The target is the polymorphic toxin type 35 domain-containing protein from Corynebacterium macginleyi.

Target sequence: MCPLSGGRALLARIGLRAAVNQFGKAQVKKAAKSYLLRQNANKWGHIMAPKHCWSKVGAKSKEQIADLLGRAMAEGHHSDHGSQARKAEWSYQGRTITATYNKNGGQISDGWVNKIGGKC

Starting binder: SSSDEPTSPEELDAYIAKENAGAKAYLDEYKASGKDTPEEIEALIEELERRGASANVLDEADELLKKKEAEQQS

In silico complex, binder last:
């Protein structure tokens, strides 16, 4: 629960965390996309690795992938994914897009498109 | 669940812990720097978020911000 009287501290601390749990879908998408586009080359190299299968949903650029992950955060089904991470799973173009994120801060840690039969 | 996940829950837990440790180190170095205006600390919090800081590190930075805001108002 996030008390509204303490809103400045929550918004200043973790815009994405608050957005995932309390705000509308447009705000969640925007916050997630903004966060991702500020990430460094190492993180993007991991997210864009071929085993993440982004080509199967026509996503080639950071902008396109960030948009899809933001949509997954906003529209997807959220569940636990380890002790410190959660995931959001969202159906798109016959595939499942997964965003994983820090359950305590909301920062997206990874994202991918599911494999079918062990392949992209 | 998907048939193959590129990153396991255990790998994600380790990745998140590593990011948070780096964010904590950055916060500790920042506190030694002498930069302590509320505007500078707000920028610090944004940078900590970008580095993947978890709530415990963000809470520490937020307490610093509250302290410096109170000092500025006195």
């Amino acid at each position: 629960m996030c008390p509204l009287s303490g809103g400045r501290a929550l918004l200043a601390r973790i815009g994405l965390r608050a957005a995932v749990n309390q705000f509308g879908k447009a705000q969640v998408k925007k916050a997630a996309k903004s966060y991702l586009l500020r990430q460094n080359a190492n993180k993007w190299g991991h997210i864009m690795a071929p085993k993440h299968c982004w080509s199967k949903v026509g996503a080639k650029s950071k902008e396109q992938i960030a948009d899809l992950l933001g949509r997954a955060m906003a529209e997807g089904h959220h569940s636990d994914h380890g002790s410190q991470a959660r995931k959001a799973e969202w159906s798109y173009q016959g595939r499942t897009i997964t965003a994983t994120y820090n359950k305590n801060g909301g920062q997206i840690s990874d994202g991918w498109v599911n494999k079918i039969g062990g392949k992209c | 669940s998907s048939s193959d996940e590129p990153t396991s829950p255990e790998e994600l837990d380790a990745y998140i812990a590593k990011e948070n440790a780096g964010a904590k180190a950055y916060l500790d170095e920042y506190k030694a720097s002498g930069k302590d205006t509320p505007e500078e600390i707000e920028a610090l919090i944004e940078e900590l978020e970008r580095r993947g800081a978890s709530a415990n590190v963000l809470d520490e930075a937020d307490e610093l911000l509250k302290k410096k805001e109170a000092e500025q108002q006195s």

Every structure and binding outcome here is a computer prediction, not a measurement.

In the starting binder, the first parent, Ala14 in helix 1 has no steady target contact, and Ala55 in helix 3 packs against target Asn104. A14R/A55D: keep or toss, binding-wise?

Prediction: Toss; binding worsens. Arg14 finds no partner, and Asp55 still lies against Asn104. Binder Glu49 gains contact with target Arg8, while binder Asp59 loses its salt bridge to target Arg13. Neither change can be blamed alone.

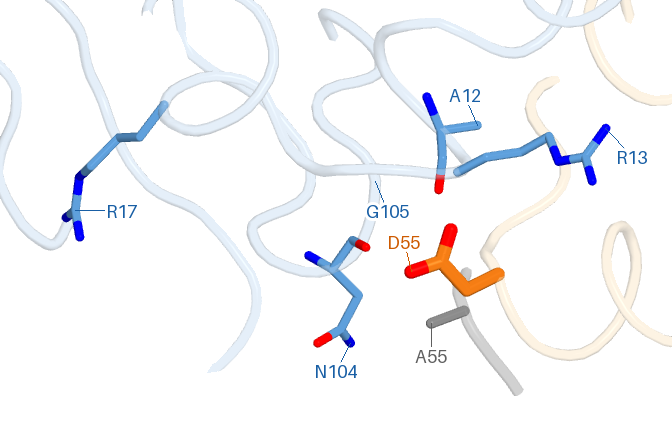
A55D near target Arg13, Asn104 and Gly105, with the old side chain gray, the new one orange and target residues blue. The close-ups each come from a single predicted structure, whose polar contacts are dashed; the text counts only contacts that most of the models share.

Binder Ser54, in the loop before helix 3, hydrogen-bonds to target Asn102. Is S54L favourable or unfavourable for binding?

Prediction: Strongly unfavourable. The design has no reliable binding pose. Leucine adds bulk and removes the hydroxyl, suggesting that this spot needs a small polar side chain.

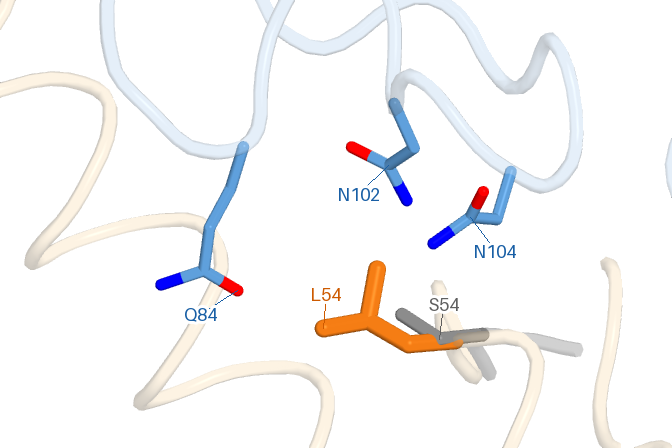
S54L with target Gln84, Asn102 and Asn104.

In the binder's helix 2, Glu42 grazes target Arg8 and Glu46 grazes target Arg38. What is the impact of E42S/E46F on binding strength?

Prediction: Binding strength is about the same, so the parent stays. Ser42 makes no steady contact, while Phe46 packs against Arg38 and hydrogen-bonds to it through its own backbone. Losses may offset this: binder Pro6 drops its backbone hydrogen bond to target Lys51, and binder Glu19 and Asp59 drop their salt bridges to target Lys43 and Arg13.

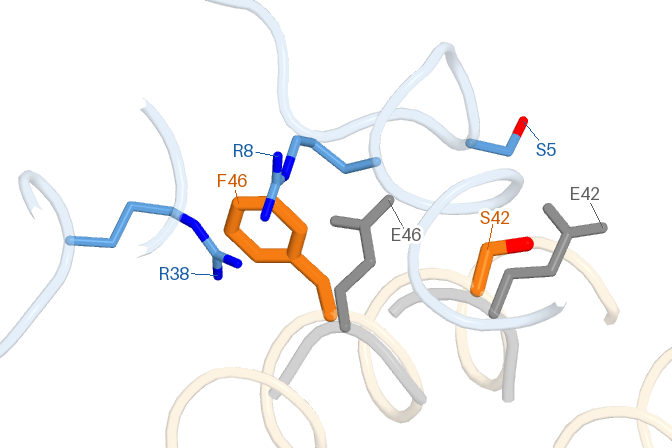
E42S/E46F with target Ser5, Arg8 and Arg38.

Glu5, in the binder's N-terminal loop, forms a salt bridge with target Lys87 and rests against target Trp112. E5F: keep or toss?

Prediction: Toss; binding worsens sharply, and the binder's position becomes uncertain. A ring could in principle pack on tryptophan, but it apparently cannot replace a flexible acidic side chain near the lysine.

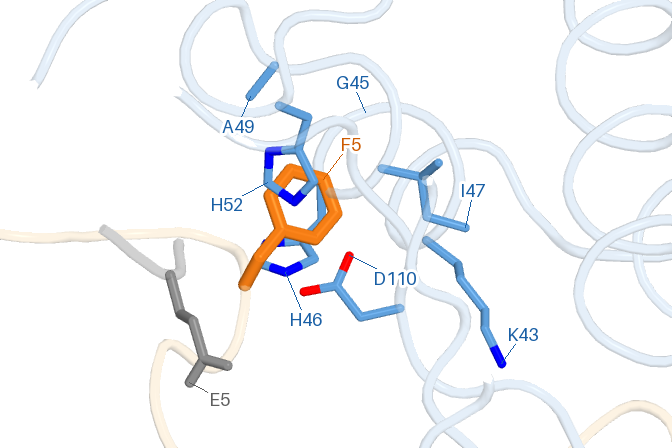
E5F laid onto the parent's pose, with target His46, His52 and Asp110.

Binder Leu12, in helix 1, packs against target His81, Ala85 and Thr100. Is L12H favourable or unfavourable?

Prediction: Very unfavourable, with no dependable pose. Histidine is flat and polar, so it probably suits this patch less well than leucine's branched hydrocarbon.

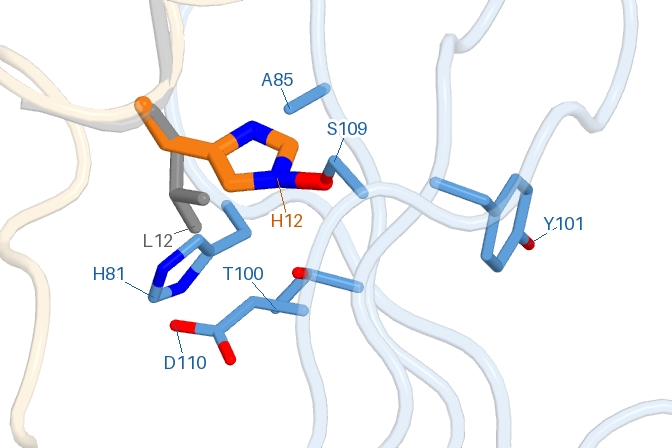
L12H with target His81, Ala85 and Thr100.

Binder Glu5 contacts target Lys87 and Trp112, while binder Ala53, in the loop after helix 2, hydrogen-bonds through its backbone to target Gln107. How does E5N/A53R affect binding strength?

Prediction: Binding strength falls steeply, and no clear pose emerges. Asparagine lacks glutamate's charge and reach, and arginine may crowd the loop. Either or both could be responsible.

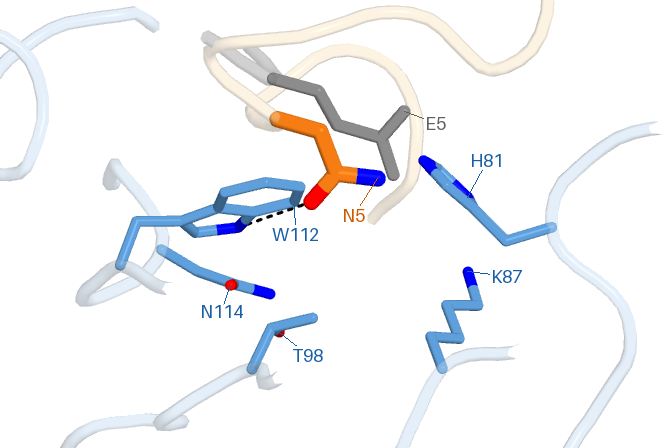
E5N with target His81, Lys87 and Trp112.

Leu58, in the binder's helix 3, lies against target Arg13. L58G: keep or toss?

Prediction: Toss; binding is much worse, and the binder cannot be placed with confidence. Glycine leaves no side chain for packing and tends to destabilise helices, both plausible causes.

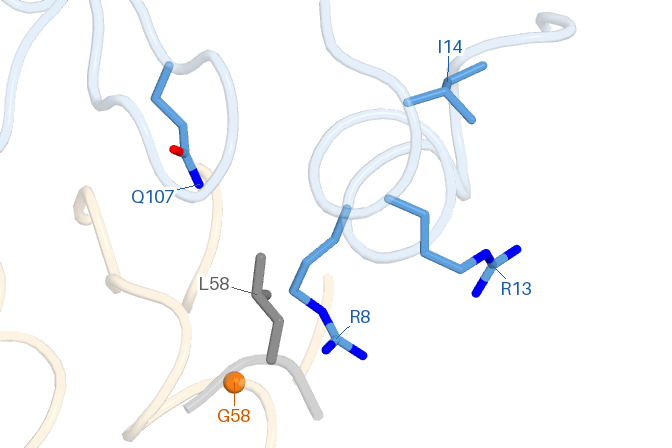
L58G with target Arg8, Arg13 and Ile14.

Binder Ser54 makes its loop's hydrogen bond to target Asn102. Is S54R favourable or unfavourable?

Prediction: Strongly unfavourable, with no trustworthy pose. Arginine can donate hydrogen bonds, yet it fares as poorly as leucine. Both are much larger than serine, so size probably matters as well as polarity.

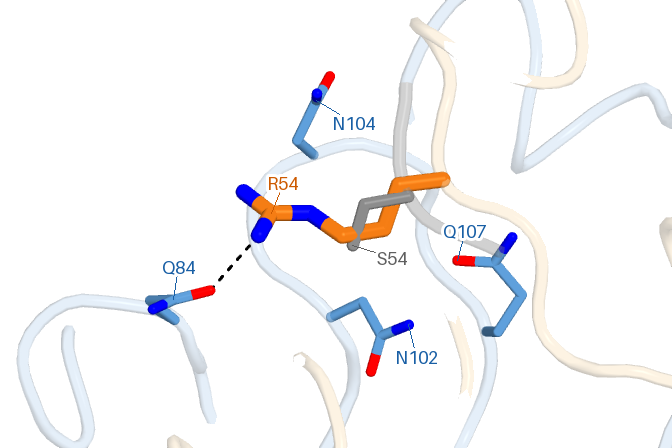
S54R with target Gln84, Asn102, Asn104 and Gln107.

Thr7, in the binder's N-terminal loop, hydrogen-bonds to target His46 and Asp110. What does T7M do to binding strength?

Prediction: Binding strength decreases greatly, and the pose is unresolved. Methionine has no hydroxyl, so it probably leaves these polar target groups without their partner.

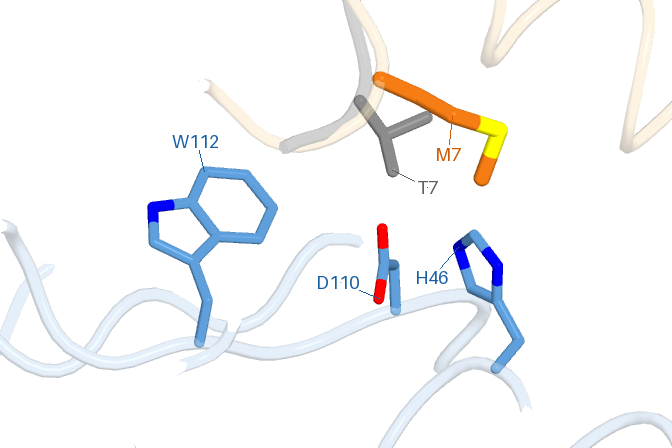
T7M with target His46, Asp110 and Trp112.

In helix 1, binder Asp13 lies against the target's Gly82–Gln84 loop, hydrogen-bonding to the Ser83 side chain and the backbone of Ser83 and Gln84. Binder Ile16 packs on target Gln84, Ala85 and Asn102. D13T/I16T: keep or toss?

Prediction: Toss; binding deteriorates badly, leaving no convincing pose. Threonine probably cannot match a carboxylate at accepting several hydrogen bonds, and it offers less nonpolar surface than isoleucine. The two effects cannot be separated here.

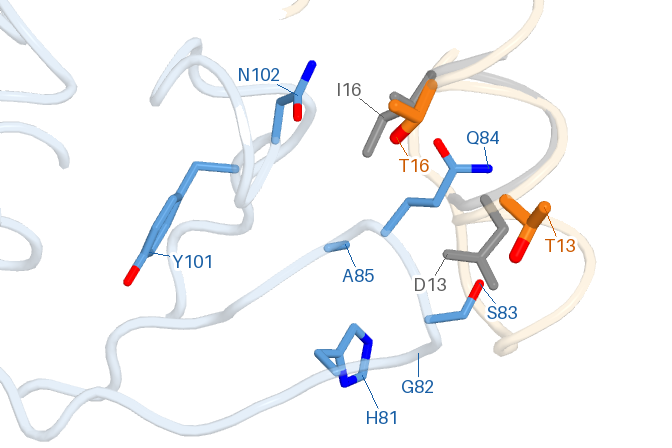
D13T/I16T laid onto the parent's pose, with target Gly82, Ser83, Gln84, Ala85 and Asn102.

Binder Ala53 holds target Gln107 by a backbone hydrogen bond. Is A53L favourable or unfavourable?

Prediction: Very unfavourable; the binding pose is uncertain. Leucine has the same backbone groups, so its bulk may disturb how the loop sits. That would also fit the earlier design carrying arginine here.

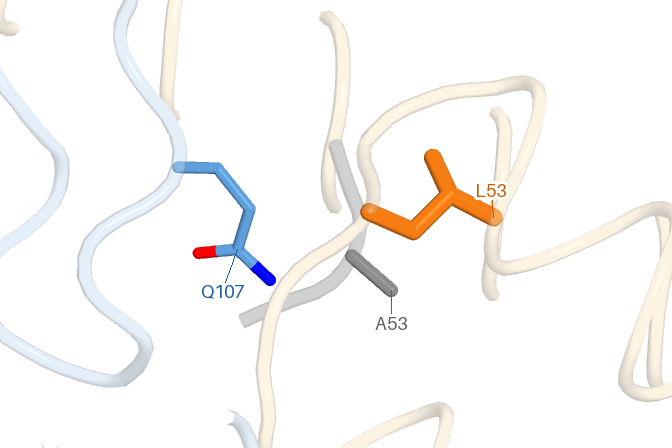
A53L with target Gln107.

Binder Asp4, in the N-terminal loop, only brushes target Lys115 and Gly118, while binder Pro9, early in helix 1, packs on target His81. What is the impact of D4E/P9L?

Prediction: Binding strength drops a long way, with no reliable pose. Glutamate keeps the charge and leucine remains nonpolar, so the old contacts offer little explanation and single out neither change.

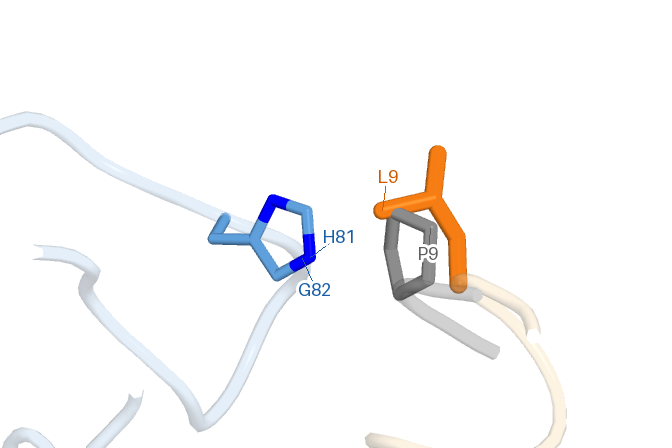
P9L laid onto the parent's pose, with target His81 and Gly82.

Binder Ser8, just before helix 1, makes only glancing contact with target His81. S8D: keep or toss?

Prediction: Toss; binding worsens, and the pose is uncertain. So faint a contact does not explain the loss, which might instead reflect a shift in the binder's own loop.

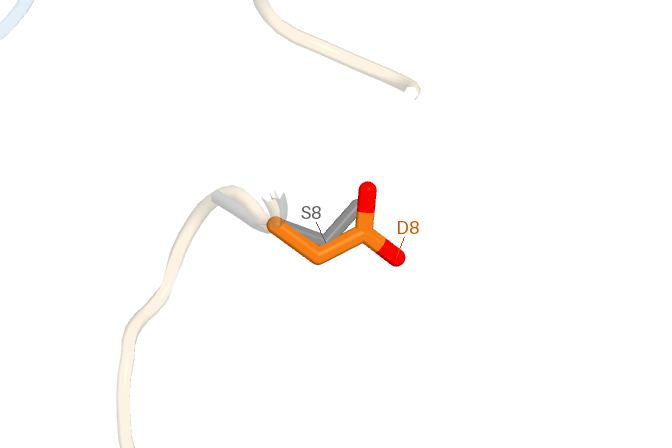
S8D, with no target residue near enough to be drawn.

Binder Gly52, in the loop after helix 2, skims target Tyr35, Asn102 and Gln107. Is G52A favourable or unfavourable?

Prediction: Unfavourable. Ala52 skims the same residues, but contacts move elsewhere. Binder Thr7 gains a backbone hydrogen bond to target His81, and binder Glu49 gains packing and a salt bridge with target Arg8. Binder Pro6, Glu19 and Arg50 lose interactions with target Lys51, Lys43 and Arg38, respectively. Glycine may permit a turn that alanine strains.

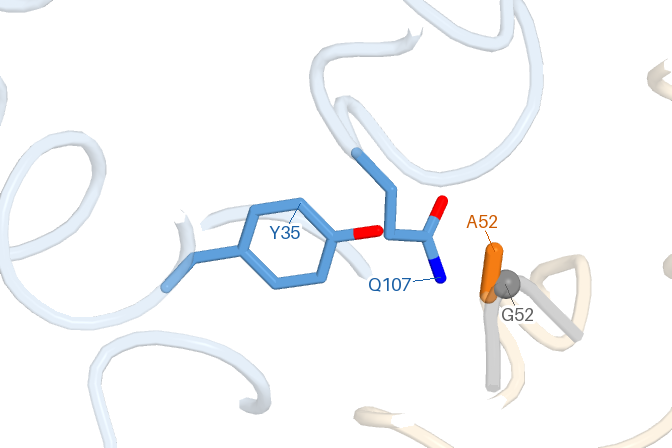
G52A with target Tyr35 and Gln107.

Glu49, in the binder's helix 2, lies against target Arg13 and hydrogen-bonds to the backbone of target Ile14. How does E49F affect binding strength?

Prediction: Binding strength increases, and this design becomes the parent. Phe49 packs among target Arg8, Ala12, Tyr35 and Gln107, and its backbone hydrogen-bonds to Gln107. Covering this partly nonpolar patch with a ring probably outweighs losing glutamate's contacts, the hydrogen bond from binder Pro6 to target Lys51, and the salt bridge from binder Asp59 to target Arg13.

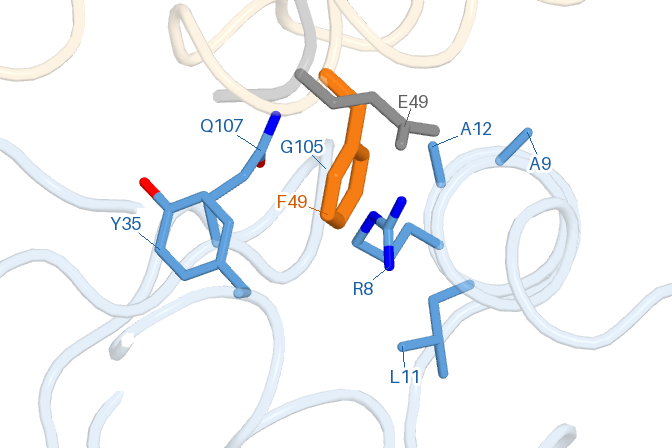
E49F with target Arg8, Leu11, Ala12, Tyr35 and Gln107.

In the parent carrying E49F, Pro9 packs on target His81, and Asp62 in helix 3 forms a salt bridge with target Arg13. P9R/D62T: keep or toss?

Prediction: Keep; binding improves, and both changes join the parent. Arg9 still packs on His81 but sits near the like charge of target Lys87, and Thr62 merely grazes Arg13. Binder Pro6 regains its hydrogen bond to target Lys51, while binder Asp13 loses contact with target Gly82. These contacts do not readily explain the gain, and neither change can take sole credit.

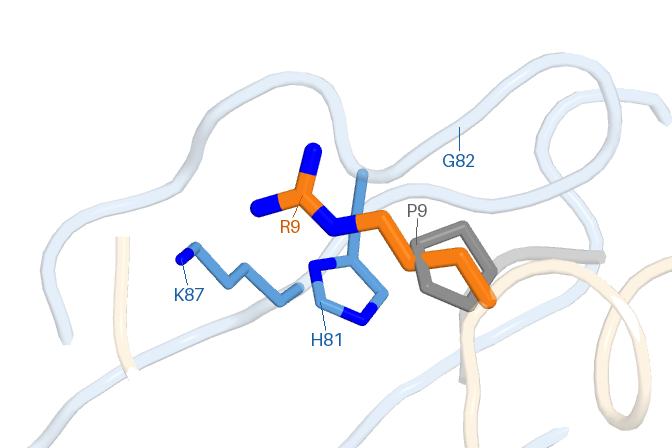
P9R with target His81, Gly82 and Lys87.

Binder Ala17, in helix 1, has no steady contact with the target. Is A17L favourable or unfavourable?

Prediction: Favourable, and the change is kept. Leu17 reaches target Gln84, which binder Asp13 and Ile16 already touch. The longer nonpolar side chain probably extends that packing while remaining well suited to a helix.

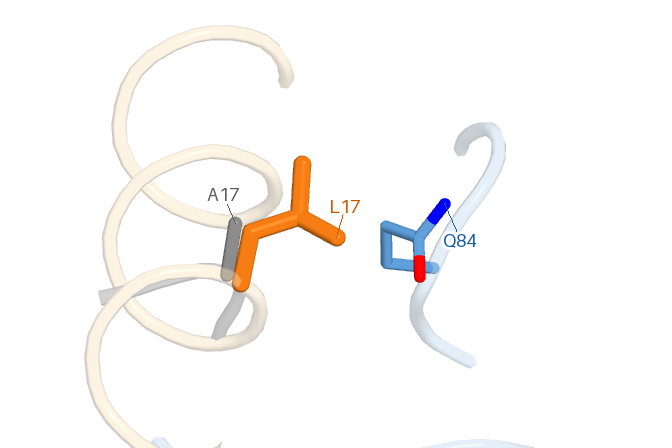
A17L with target Gln84.

The best design overall carries P9R/A17L/E49F/D62T. It is predicted to bind far better than the starting binder, with a confidently modelled interface.

Final binder: SSSDEPTSREELDAYILKENAGAKAYLDEYKASGKDTPEEIEALIEELFRRGASANVLDEATELLKKKEAEQQS

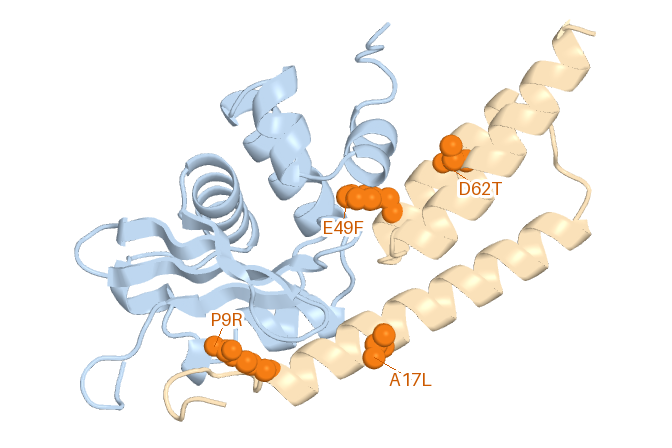
The final complex, with the target pale blue, the binder pale orange and the side chains that differ from the start as orange spheres.

The predictions favour a binder that combines nonpolar packing with a few well-placed polar groups. On the binder, they favour an aromatic ring at 49 against target Leu11, Ala12, Tyr35 and Gln107, and leucine at 58 against the same target helix that carries Ala12. Along helix 1, they favour leucine at 12 over target Ala85 and Thr100, and leucine at 17 on target Gln84. Binder Asp13 and Ile16, tested only together, are best retained against the target's Ser83–Ala85 stretch.

In the binder's loops, the predictions favour Thr7 for hydrogen bonding to target His46 and Asp110, and small residues at 52–54: glycine, alanine with its backbone bonded to target Gln107, and serine bonded to target Asn102. Binder Glu5 is also preferred beside target Trp112, although its salt bridge is absent from the final model.

The changes to avoid are added bulk at binder positions 52–54, loss of the hydroxyl at 7, phenylalanine at 5, aspartate at 8, histidine at 12 and glycine at 58. Charge pairing alone is a poor guide on this basic target, since designs that give up salt bridges to its Arg13 can still be predicted to bind better.